A binder for this site on the DUF4142 domain-containing protein from Bacteroidaceae has to reconcile two kinds of chemistry. The largely helical surface presents aromatic and aliphatic side chains, which favor burial, beside charged and polar groups, which need either water or a suitable partner. The trials below rank variants of a 69-residue helical minibinder, comparing each with the best design so far, called the parent sequence. All structures and binding outcomes are computed predictions, untested by experiment.

Target sequence: MIQKLTTLLFILCLTLSVQAQKKPGFSKEEFRAKQEAYLTQKAELTAEEAGKFFPIYFELQDRKKAINDKAWQKARKGKNPNTTDAEYEEIVDEIAHARLESDKLDIEYLNRFKKILSPKKLFKLQRAEIKFHRDLLKIMHQPNKPDAHKK

Starting binder sequence: SHLLAMARFMLDVFERSRELAAMLKAGKLGEEERAAAIAELKNNLSIVEDFMSFHGLNGEFRDFRDSVL

The two are predicted to dock like this:
């Protein structure tokens, strides 16, 4: 009797927790999960490889984001009509330096990825990222939305 | 098909963010609905920021953020 009641309360709590965790539409975790599934498929990663690779991969993305954000915060001065030529030179130099730092991070993390993935799989990942980037840029510039595949 | 699903996801985020911005500008939301719309928009902007910053599209992200805020 008590075990059946405890089990029922546990199931009820689980269902309430699932409903309480319902998000307002979209989540960063959901998009990253889709990206992970895509790259896993394209590079033919095993579950073990994916489990080791993606935490490091997303750490890299976060660090590249921080570099780009810092450079663009400084570039915000370019909207000011009183910005001097010397300040513009600093801004364009900072943006160029951010690209260099980002590329250095790519090389640094590639050394870590080589400990997890074969060179063939790393090549497949790089190719998949280029295609992903190109296709999403196309979508951002399309006047019409790609809605047909849902129907 | 994974690629199309990710593209659809991001397009849906853009569309919903524009809808939320329009609702906020119209000024017809109650206090609770306005707070929920702001929270949802802020969450969506975080997703867009991560995506665009990863692709080096930080200027385009700032333009998008400014268009919905």
């Amino acid at each position: 009797m008590i075990q059946k009641l405890t089990t029922l309360l546990f199931i009820l709590c689980l269902t309430l927790s699932v409903q309480a965790q319902k998000k307002p539409g979209f989540s960063k975790e959901e998009f990253r999960a889709k990206q992970e599934a895509y790259l896993t498929q394209k590079a033919e990663l095993t579950a073990e490889e994916a489990g080791k690779f993606f935490p490091i991969y997303f750490e890299l993305q976060d660090r590249k984001k921080a570099i780009n954000d810092k450079a663009w915060q400084k570039a915000r001065k370019g909207k000011n009509p009183n910005t001097t030529d010397a300040e513009y030179e600093e801004i364009v130099d900072e943006i160029a330096h951010a690209r260099l730092e980002s590329d250095k991070l790519d090389i640094e993390y590639l050394n870590r990825f080589k400990k997890i993935l074969s060179p063939k799989k790393l090549f497949k990942l790089q190719r998949a990222e280029i295609k992903f980037h190109r296709d999403l840029l196309k979508i951002m510039h399309q006047p019409n939305k790609p809605d047909a595949h849902k129907k | 098909s994974h690629l199309l699903a990710m593209a659809r996801f991001m397009l849906d985020v853009f569309e919903r963010s524009r809808e939320l911005a329009a609702m906020l500008k119209a000024g017809k939301l109650g206090e609770e609905e306005r707070a929920a719309a702001i929270a949802e928009l802020k969450n969506n902007l975080s997703i867009v920021e991560d995506f665009m910053s990863f692709h080096g599209l930080n200027g385009e992200f700032r333009d998008f953020r400014d268009s919905v805020l």

## Trial 1: Ser53Arg

Binder Ser53, in helix 2, hydrogen-bonds through its backbone to target Asn68. Consider Ser53Arg, which tends to worsen predicted binding and is not kept. The variant cannot be placed reliably on the target, so crowding by the long side chain is only a possible explanation.

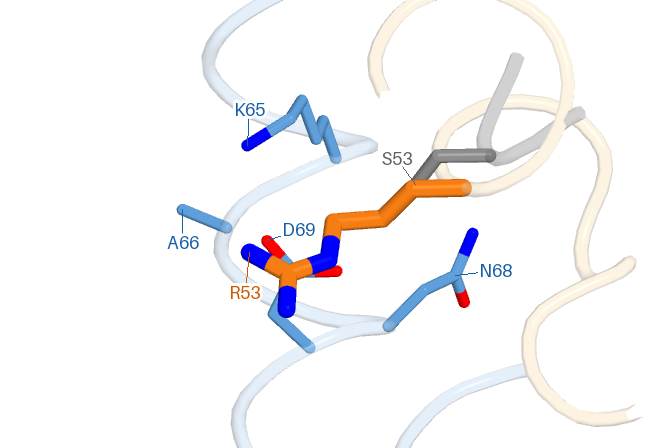
Ser53Arg overlaid on the parent pose, with the old side chain gray, the new one orange, and target Lys65, Asn68 and Asp69 blue. These views use one predicted model apiece and draw its polar contacts as dashes; some don't hold up in repeat predictions, and the text doesn't count them.

## Trial 2: Asn43Trp

Binder Asn43, in helix 2, hydrogen-bonds to the backbone of target Phe26. Built from the parent sequence, Asn43Trp is predicted to be a far weaker binder. No dependable binding geometry emerges, but a bulky indole probably cannot reproduce the small amide's bond to this target loop.

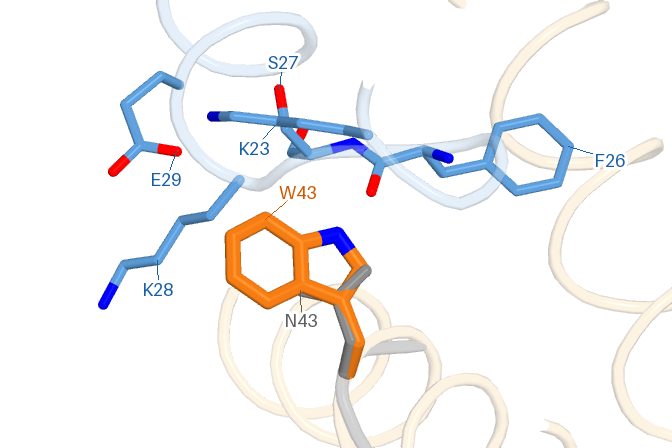
Asn43Trp overlaid on the parent pose, near target Phe26, Ser27 and Lys28.

## Trial 3: Asn44Met

The binder's neighboring Asn44 only grazes target Phe26. When Asn44Met is modeled, the complex is destabilized. The variant's placement is uncertain, and so marginal an original contact does not explain the loss.

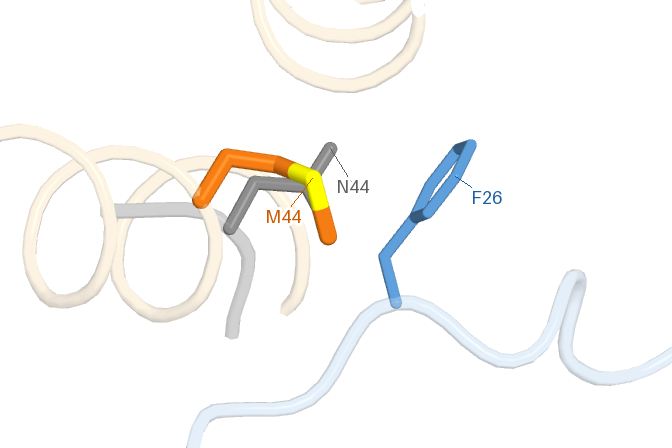
Asn44Met beside target Phe26.

## Trial 4: Asn58Trp

Binder Asn58, in helix 3, rests against target Trp72. Consider Asn58Trp, which tends to leave predicted binding alone and is not adopted. The indole keeps that contact, reaches target Lys64 and Lys65, and hydrogen-bonds to target Asn68. However, the binder shifts, and losses elsewhere, including its Met6 contact with target Tyr38, may cancel the gains.

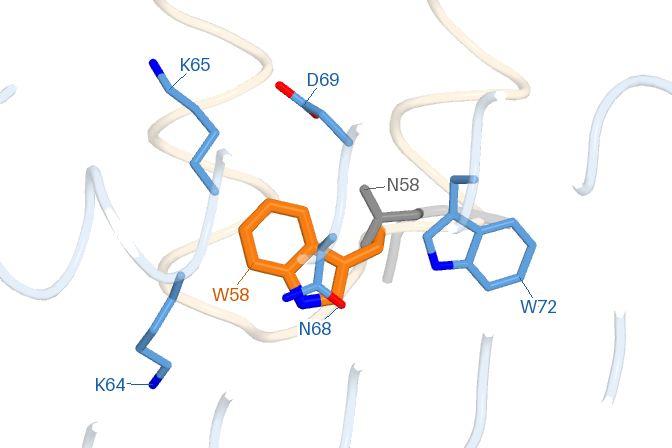
Asn58Trp among target Lys64, Lys65, Asn68 and Trp72.

## Trial 5: Phe9Tyr

Binder Phe9, in helix 1, sits among target Phe26, Glu30, Phe31 and Lys34. The Phe9Tyr variant is predicted to bind more weakly than the parent sequence. Its contacts cannot be assigned reliably, though the added hydroxyl may lack room or a partner in this enclosed position.

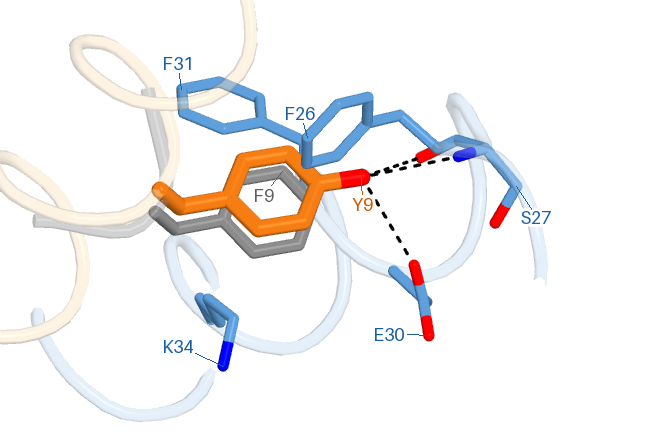
Phe9Tyr with target Phe26, Glu30, Phe31 and Lys34.

## Trial 6: Arg62Asp

Binder Arg62, in helix 3, lies against target Trp72. When Arg62Asp is modeled, the complex is stabilized, and the variant becomes the parent sequence. The aspartate forms a salt bridge with target Arg76, suggesting that an acid suits this basic patch. The binder also repositions, bringing its Leu3 onto target Leu136 and Ile139, so altered packing may contribute.

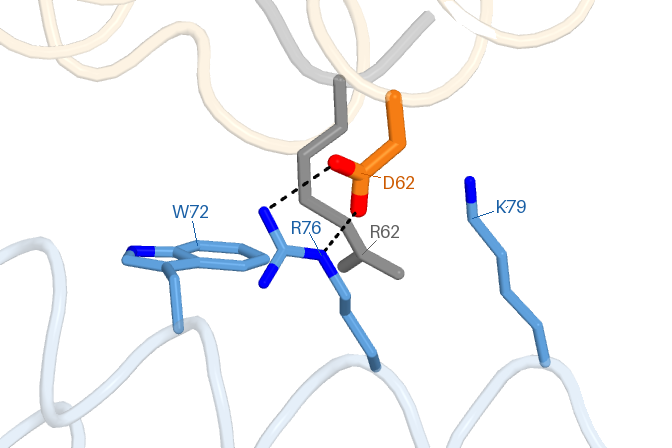
Arg62Asp near target Trp72, Arg76 and Lys79.

## Trial 7: Asp12Ile

Binder Asp12, in helix 1, touches target Phe26. Consider Asp12Ile, which greatly worsens predicted binding. The variant has no well-defined position on the target. Although its neighbor is aromatic, this residue may need to stay polar, perhaps because it remains partly exposed to water.

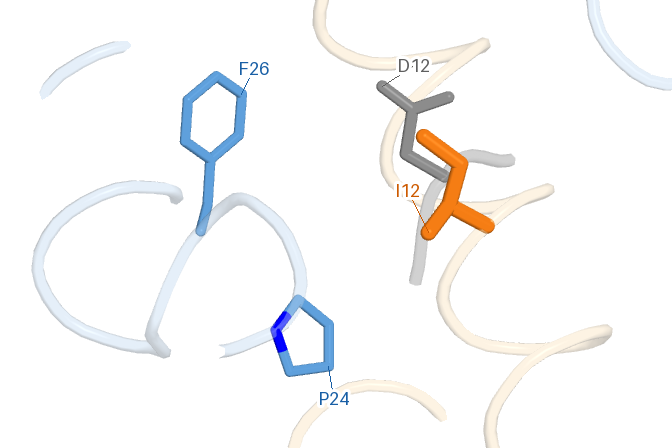
Asp12Ile beside target Pro24 and Phe26.

## Trial 8: Phe54Gln

Binder Phe54, in helix 2, now contacts target Gln61 and Phe132. Built from the parent sequence, Phe54Gln is the stronger binder in prediction and is carried forward. Glutamine retains only the Gln61 contact, while the binder shifts to bring its Met10 and Phe14 against target Leu136 in place of its Leu3. Removing the ring may let helix 1 settle more favorably.

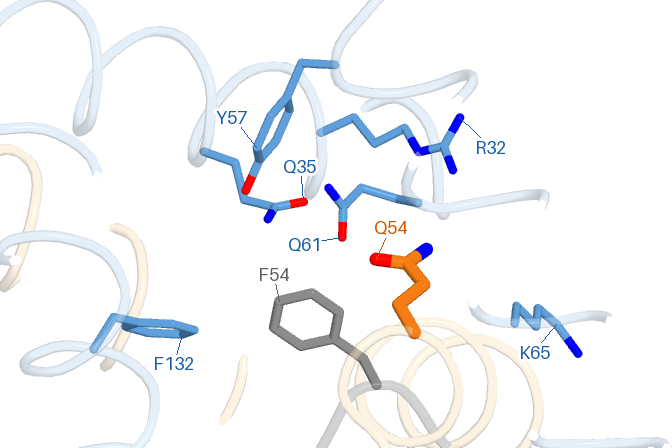
Phe54Gln with target Tyr57, Gln61, Lys65 and Phe132.

## Trial 9: Ser53Gln

Binder Ser53 now touches target Lys65 and hydrogen-bonds to target Asn68 and Asp69. When Ser53Gln is modeled, the complex is destabilized. Of those contacts, glutamine keeps only the bond to Asp69, and new salt bridges elsewhere do not compensate. Together with the arginine result, this suggests that a small side chain fits best.

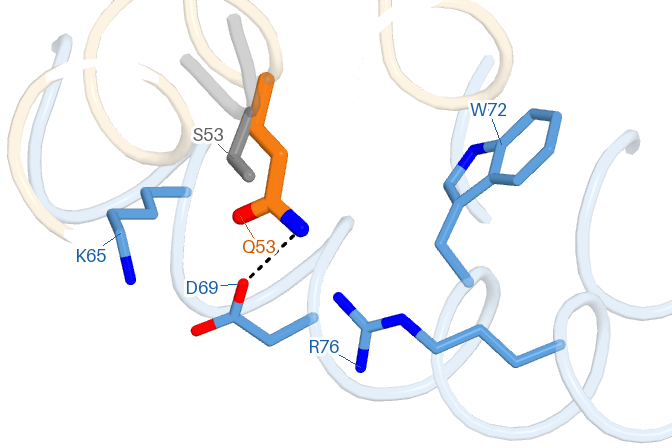
Ser53Gln near target Lys65, Asp69 and Trp72.

## Trial 10: Phe51Tyr

Binder Phe51, in helix 2, is surrounded by target Phe31, Gln35, Phe132, His133 and Leu136. Consider Phe51Tyr, which tends to improve predicted binding and joins the parent sequence. The ring keeps all but the Gln35 contact and gains a hydrogen bond to His133, which probably repays the cost of burying a hydroxyl. Binder Arg18 also gains a bond to the backbone of target Met140.

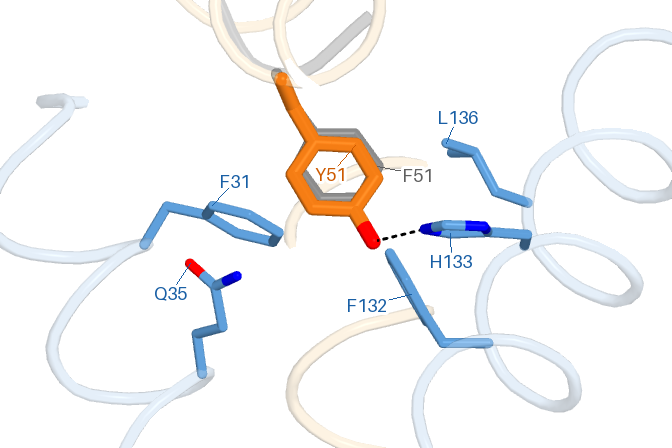
Phe51Tyr among target Phe31, Phe132, His133 and Leu136.

## Trial 11: Arg65Gln

Binder Arg65, in helix 3, lies near the like charges of target Arg76 and Lys79. The Arg65Gln variant is predicted to be neither stronger nor weaker, so arginine stays. Glutamine removes the apparent repulsion but finds no lasting partner. Water may already screen these charges.

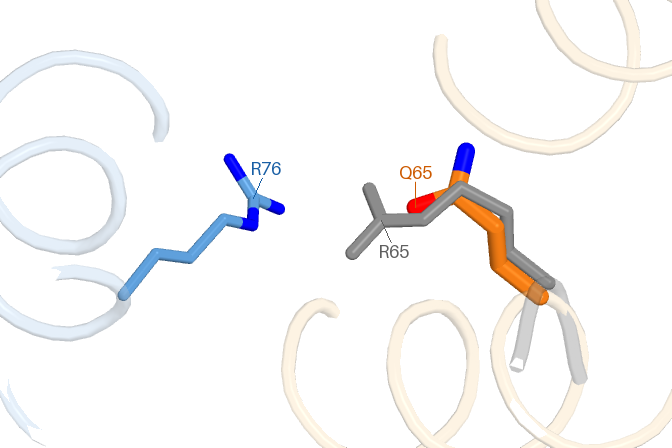
Arg65Gln near target Arg76.

## Trial 12: Asp12Phe

Binder Asp12 still lies against target Phe26. When Asp12Phe is modeled, the complex is strongly destabilized. The new ring also touches Phe26, but binder Arg18 and Phe64 lose their interactions with target Met140, and binder Glu60 leaves target Leu137. With both hydrophobic replacements faring badly, the aspartate's charge or polarity seems to matter.

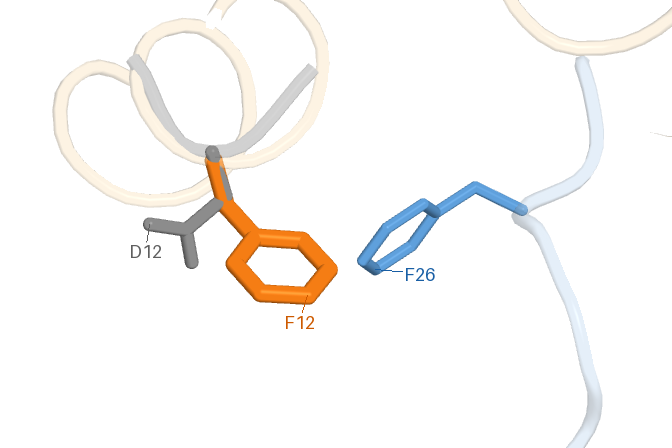
Asp12Phe beside target Phe26.

## Trial 13: Glu49Lys

Binder Glu49, in helix 2, sits close to another acid, target Asp69. Consider Glu49Lys, which leaves predicted binding about the same and is not retained. Lysine forms a salt bridge with Asp69 but approaches target Lys65, apparently exchanging one repulsion for another.

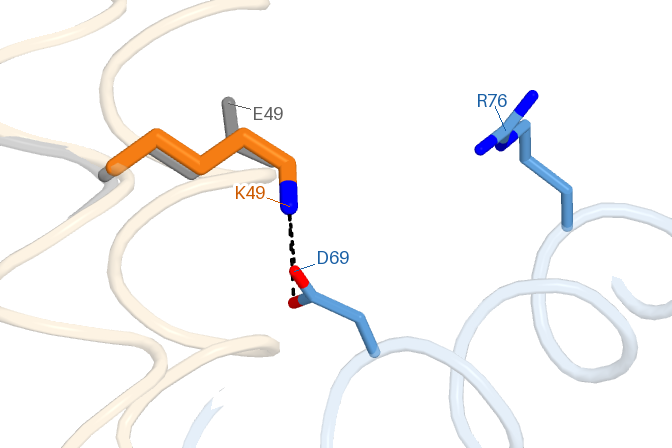
Glu49Lys with target Asp69 and Arg76.

## Trial 14: His55Asn

Binder His55, in helix 2, touches and hydrogen-bonds to target His133. The His55Asn variant is expected to bind about as well as the parent sequence, which stands. Asparagine preserves both interactions, so a compact polar group seems sufficient.

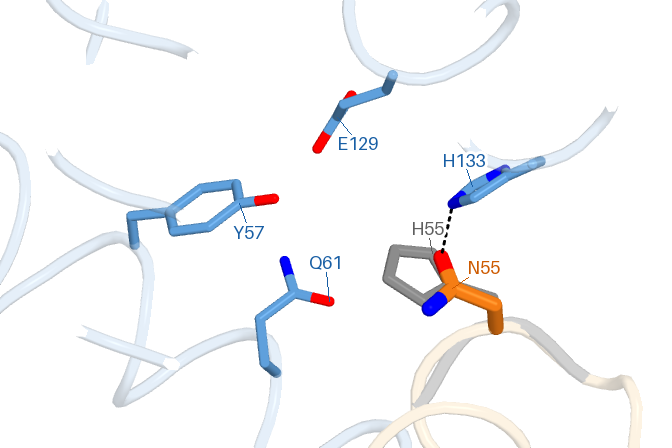
His55Asn near target Tyr57, Gln61, Glu129 and His133.

## Trial 15: His2Ser

His2, in the binder's N-terminal loop, contacts target Ala37, Tyr38 and Gln41. When His2Ser is modeled, the complex is essentially unaffected, and histidine is kept. Serine still touches Tyr38 and hydrogen-bonds to Gln41, which may offset its reduced packing.

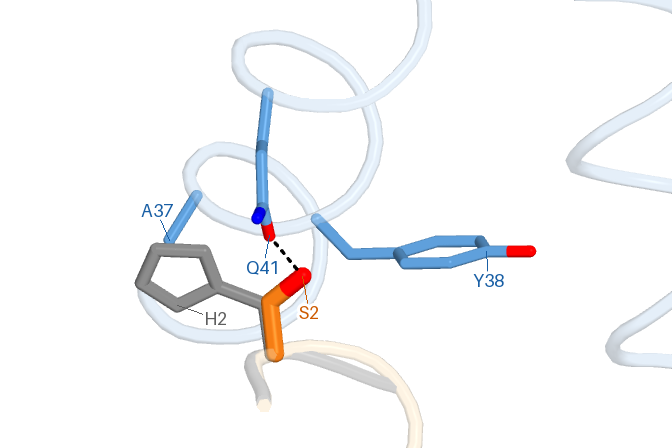
His2Ser beside target Ala37, Tyr38 and Gln41.

## Trial 16: Met6Tyr

Binder Met6, in helix 1, nestles among target Phe31, Lys34, Gln35, Tyr38 and Phe132. Consider Met6Tyr, which tends to worsen predicted binding. Tyrosine keeps these neighbors and adds a hydrogen bond to Gln35, but binder Leu3 and Glu60 lose target Phe132 and Leu137, respectively. The rigid ring may disturb a fit that flexible methionine accommodates.

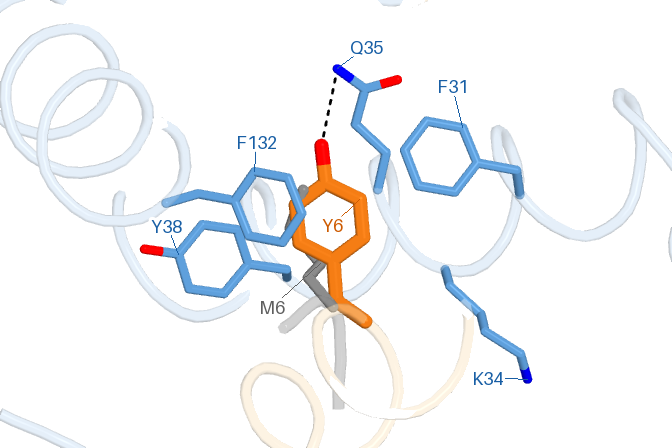
Met6Tyr among target Phe31, Lys34, Gln35, Tyr38 and Phe132.

## Trial 17: Arg8Ser

Binder Arg8, in helix 1, has no persistent target contact in the parent sequence. The Arg8Ser variant is predicted to be neither stronger nor weaker and is set aside. Serine is equally unengaged, suggesting that this position contributes little to the interface.

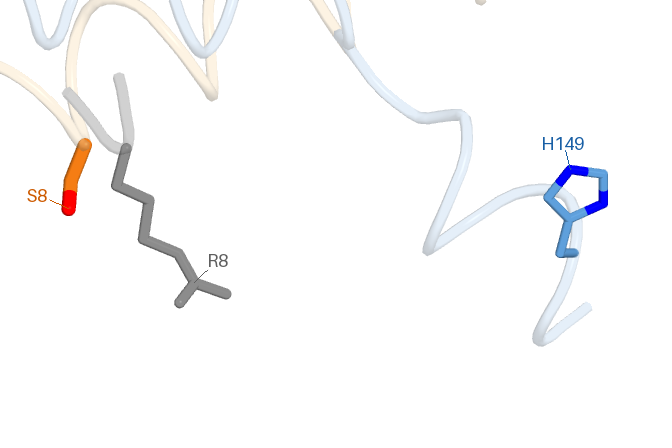
Arg8Ser with target His149.

## Trial 18: Leu4Ser

Leu4, in the binder's N-terminal loop, also lacks a regular partner on the target. When Leu4Ser is modeled, the complex is stabilized, and the mutation is kept. Serine meets target Tyr38 as binder His2 lets go of that region. Binder Leu3 gains target Asp135 and Ile139, and binder Ala7 reaches target Phe132, so the benefit probably comes from a rearranged N-terminus.

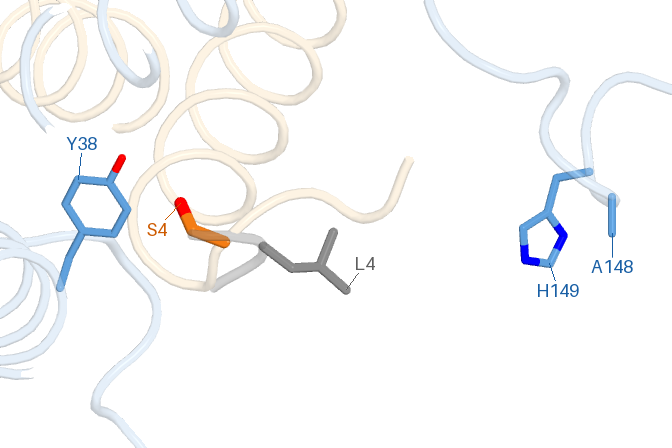
Leu4Ser near target Tyr38, Ala148 and His149.

## Trial 19: Asp66His

Binder Asp66, in helix 3, forms a salt bridge with target Lys79. Consider Asp66His, which tends to leave predicted binding alone and is not adopted. Histidine makes no sustained contact. The bridge may be worth little, or its loss may be balanced as binder Glu60 reaches target Met140 and binder Arg65 separates from target Arg76.

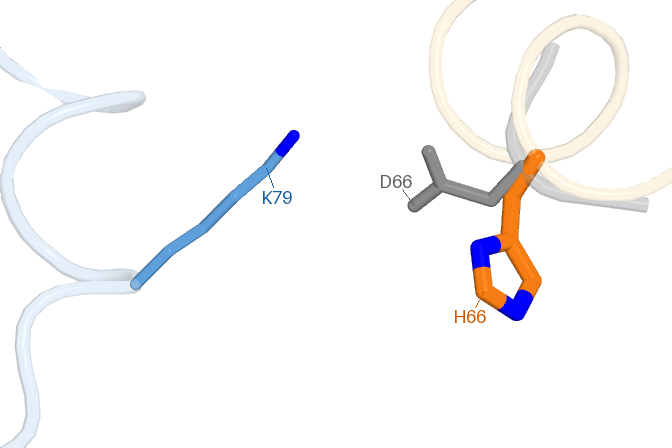
Asp66His beside target Lys79.

## What the target asks of a binder

The best design overall is Leu4Ser + Phe51Tyr + Phe54Gln + Arg62Asp. Its interface is modeled with confidence, and its predicted binding is far better than that of the starting design.

Final binder sequence: SHLSAMARFMLDVFERSRELAAMLKAGKLGEEERAAAIAELKNNLSIVEDYMSQHGLNGEFDDFRDSVL

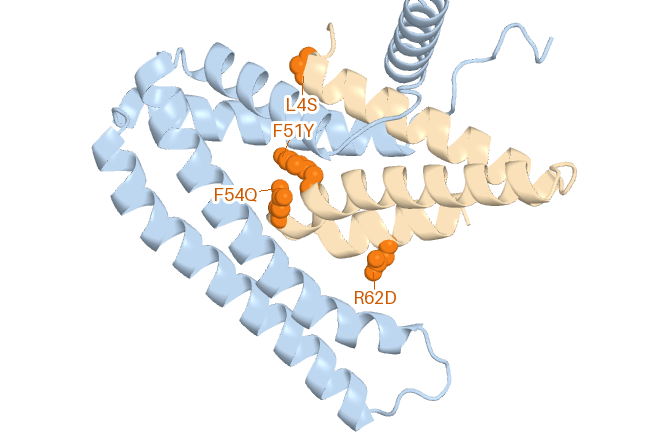
The final complex, with the target pale blue, the binder pale orange, and the side chains that differ from the start as orange spheres.

The predictions favor a hydrophobic face on binder helix 1, where Met6, Phe9, Met10 and Phe14 together cover target Phe31, Phe132, Leu136 and Met140. Beside it, binder position 51 is best served by an aromatic ring that can also hydrogen-bond to target His133. Around target Phe26, they favor keeping the binder's small polar Asp12, Asn43 and Asn44. Elsewhere on the binder, they prefer serine at positions 4 and 53, glutamine over phenylalanine at 54, and an acid at 62 facing target Arg76. Binder positions 2, 8, 49, 55, 58, 65 and 66 each tolerate the one substitution tried.

The predictions disfavor hydrophobic replacements at binder positions 12, 43 and 44, long side chains at 53, and tyrosine at 6 or 9. An added contact appears to help only when the surrounding interface can accommodate it.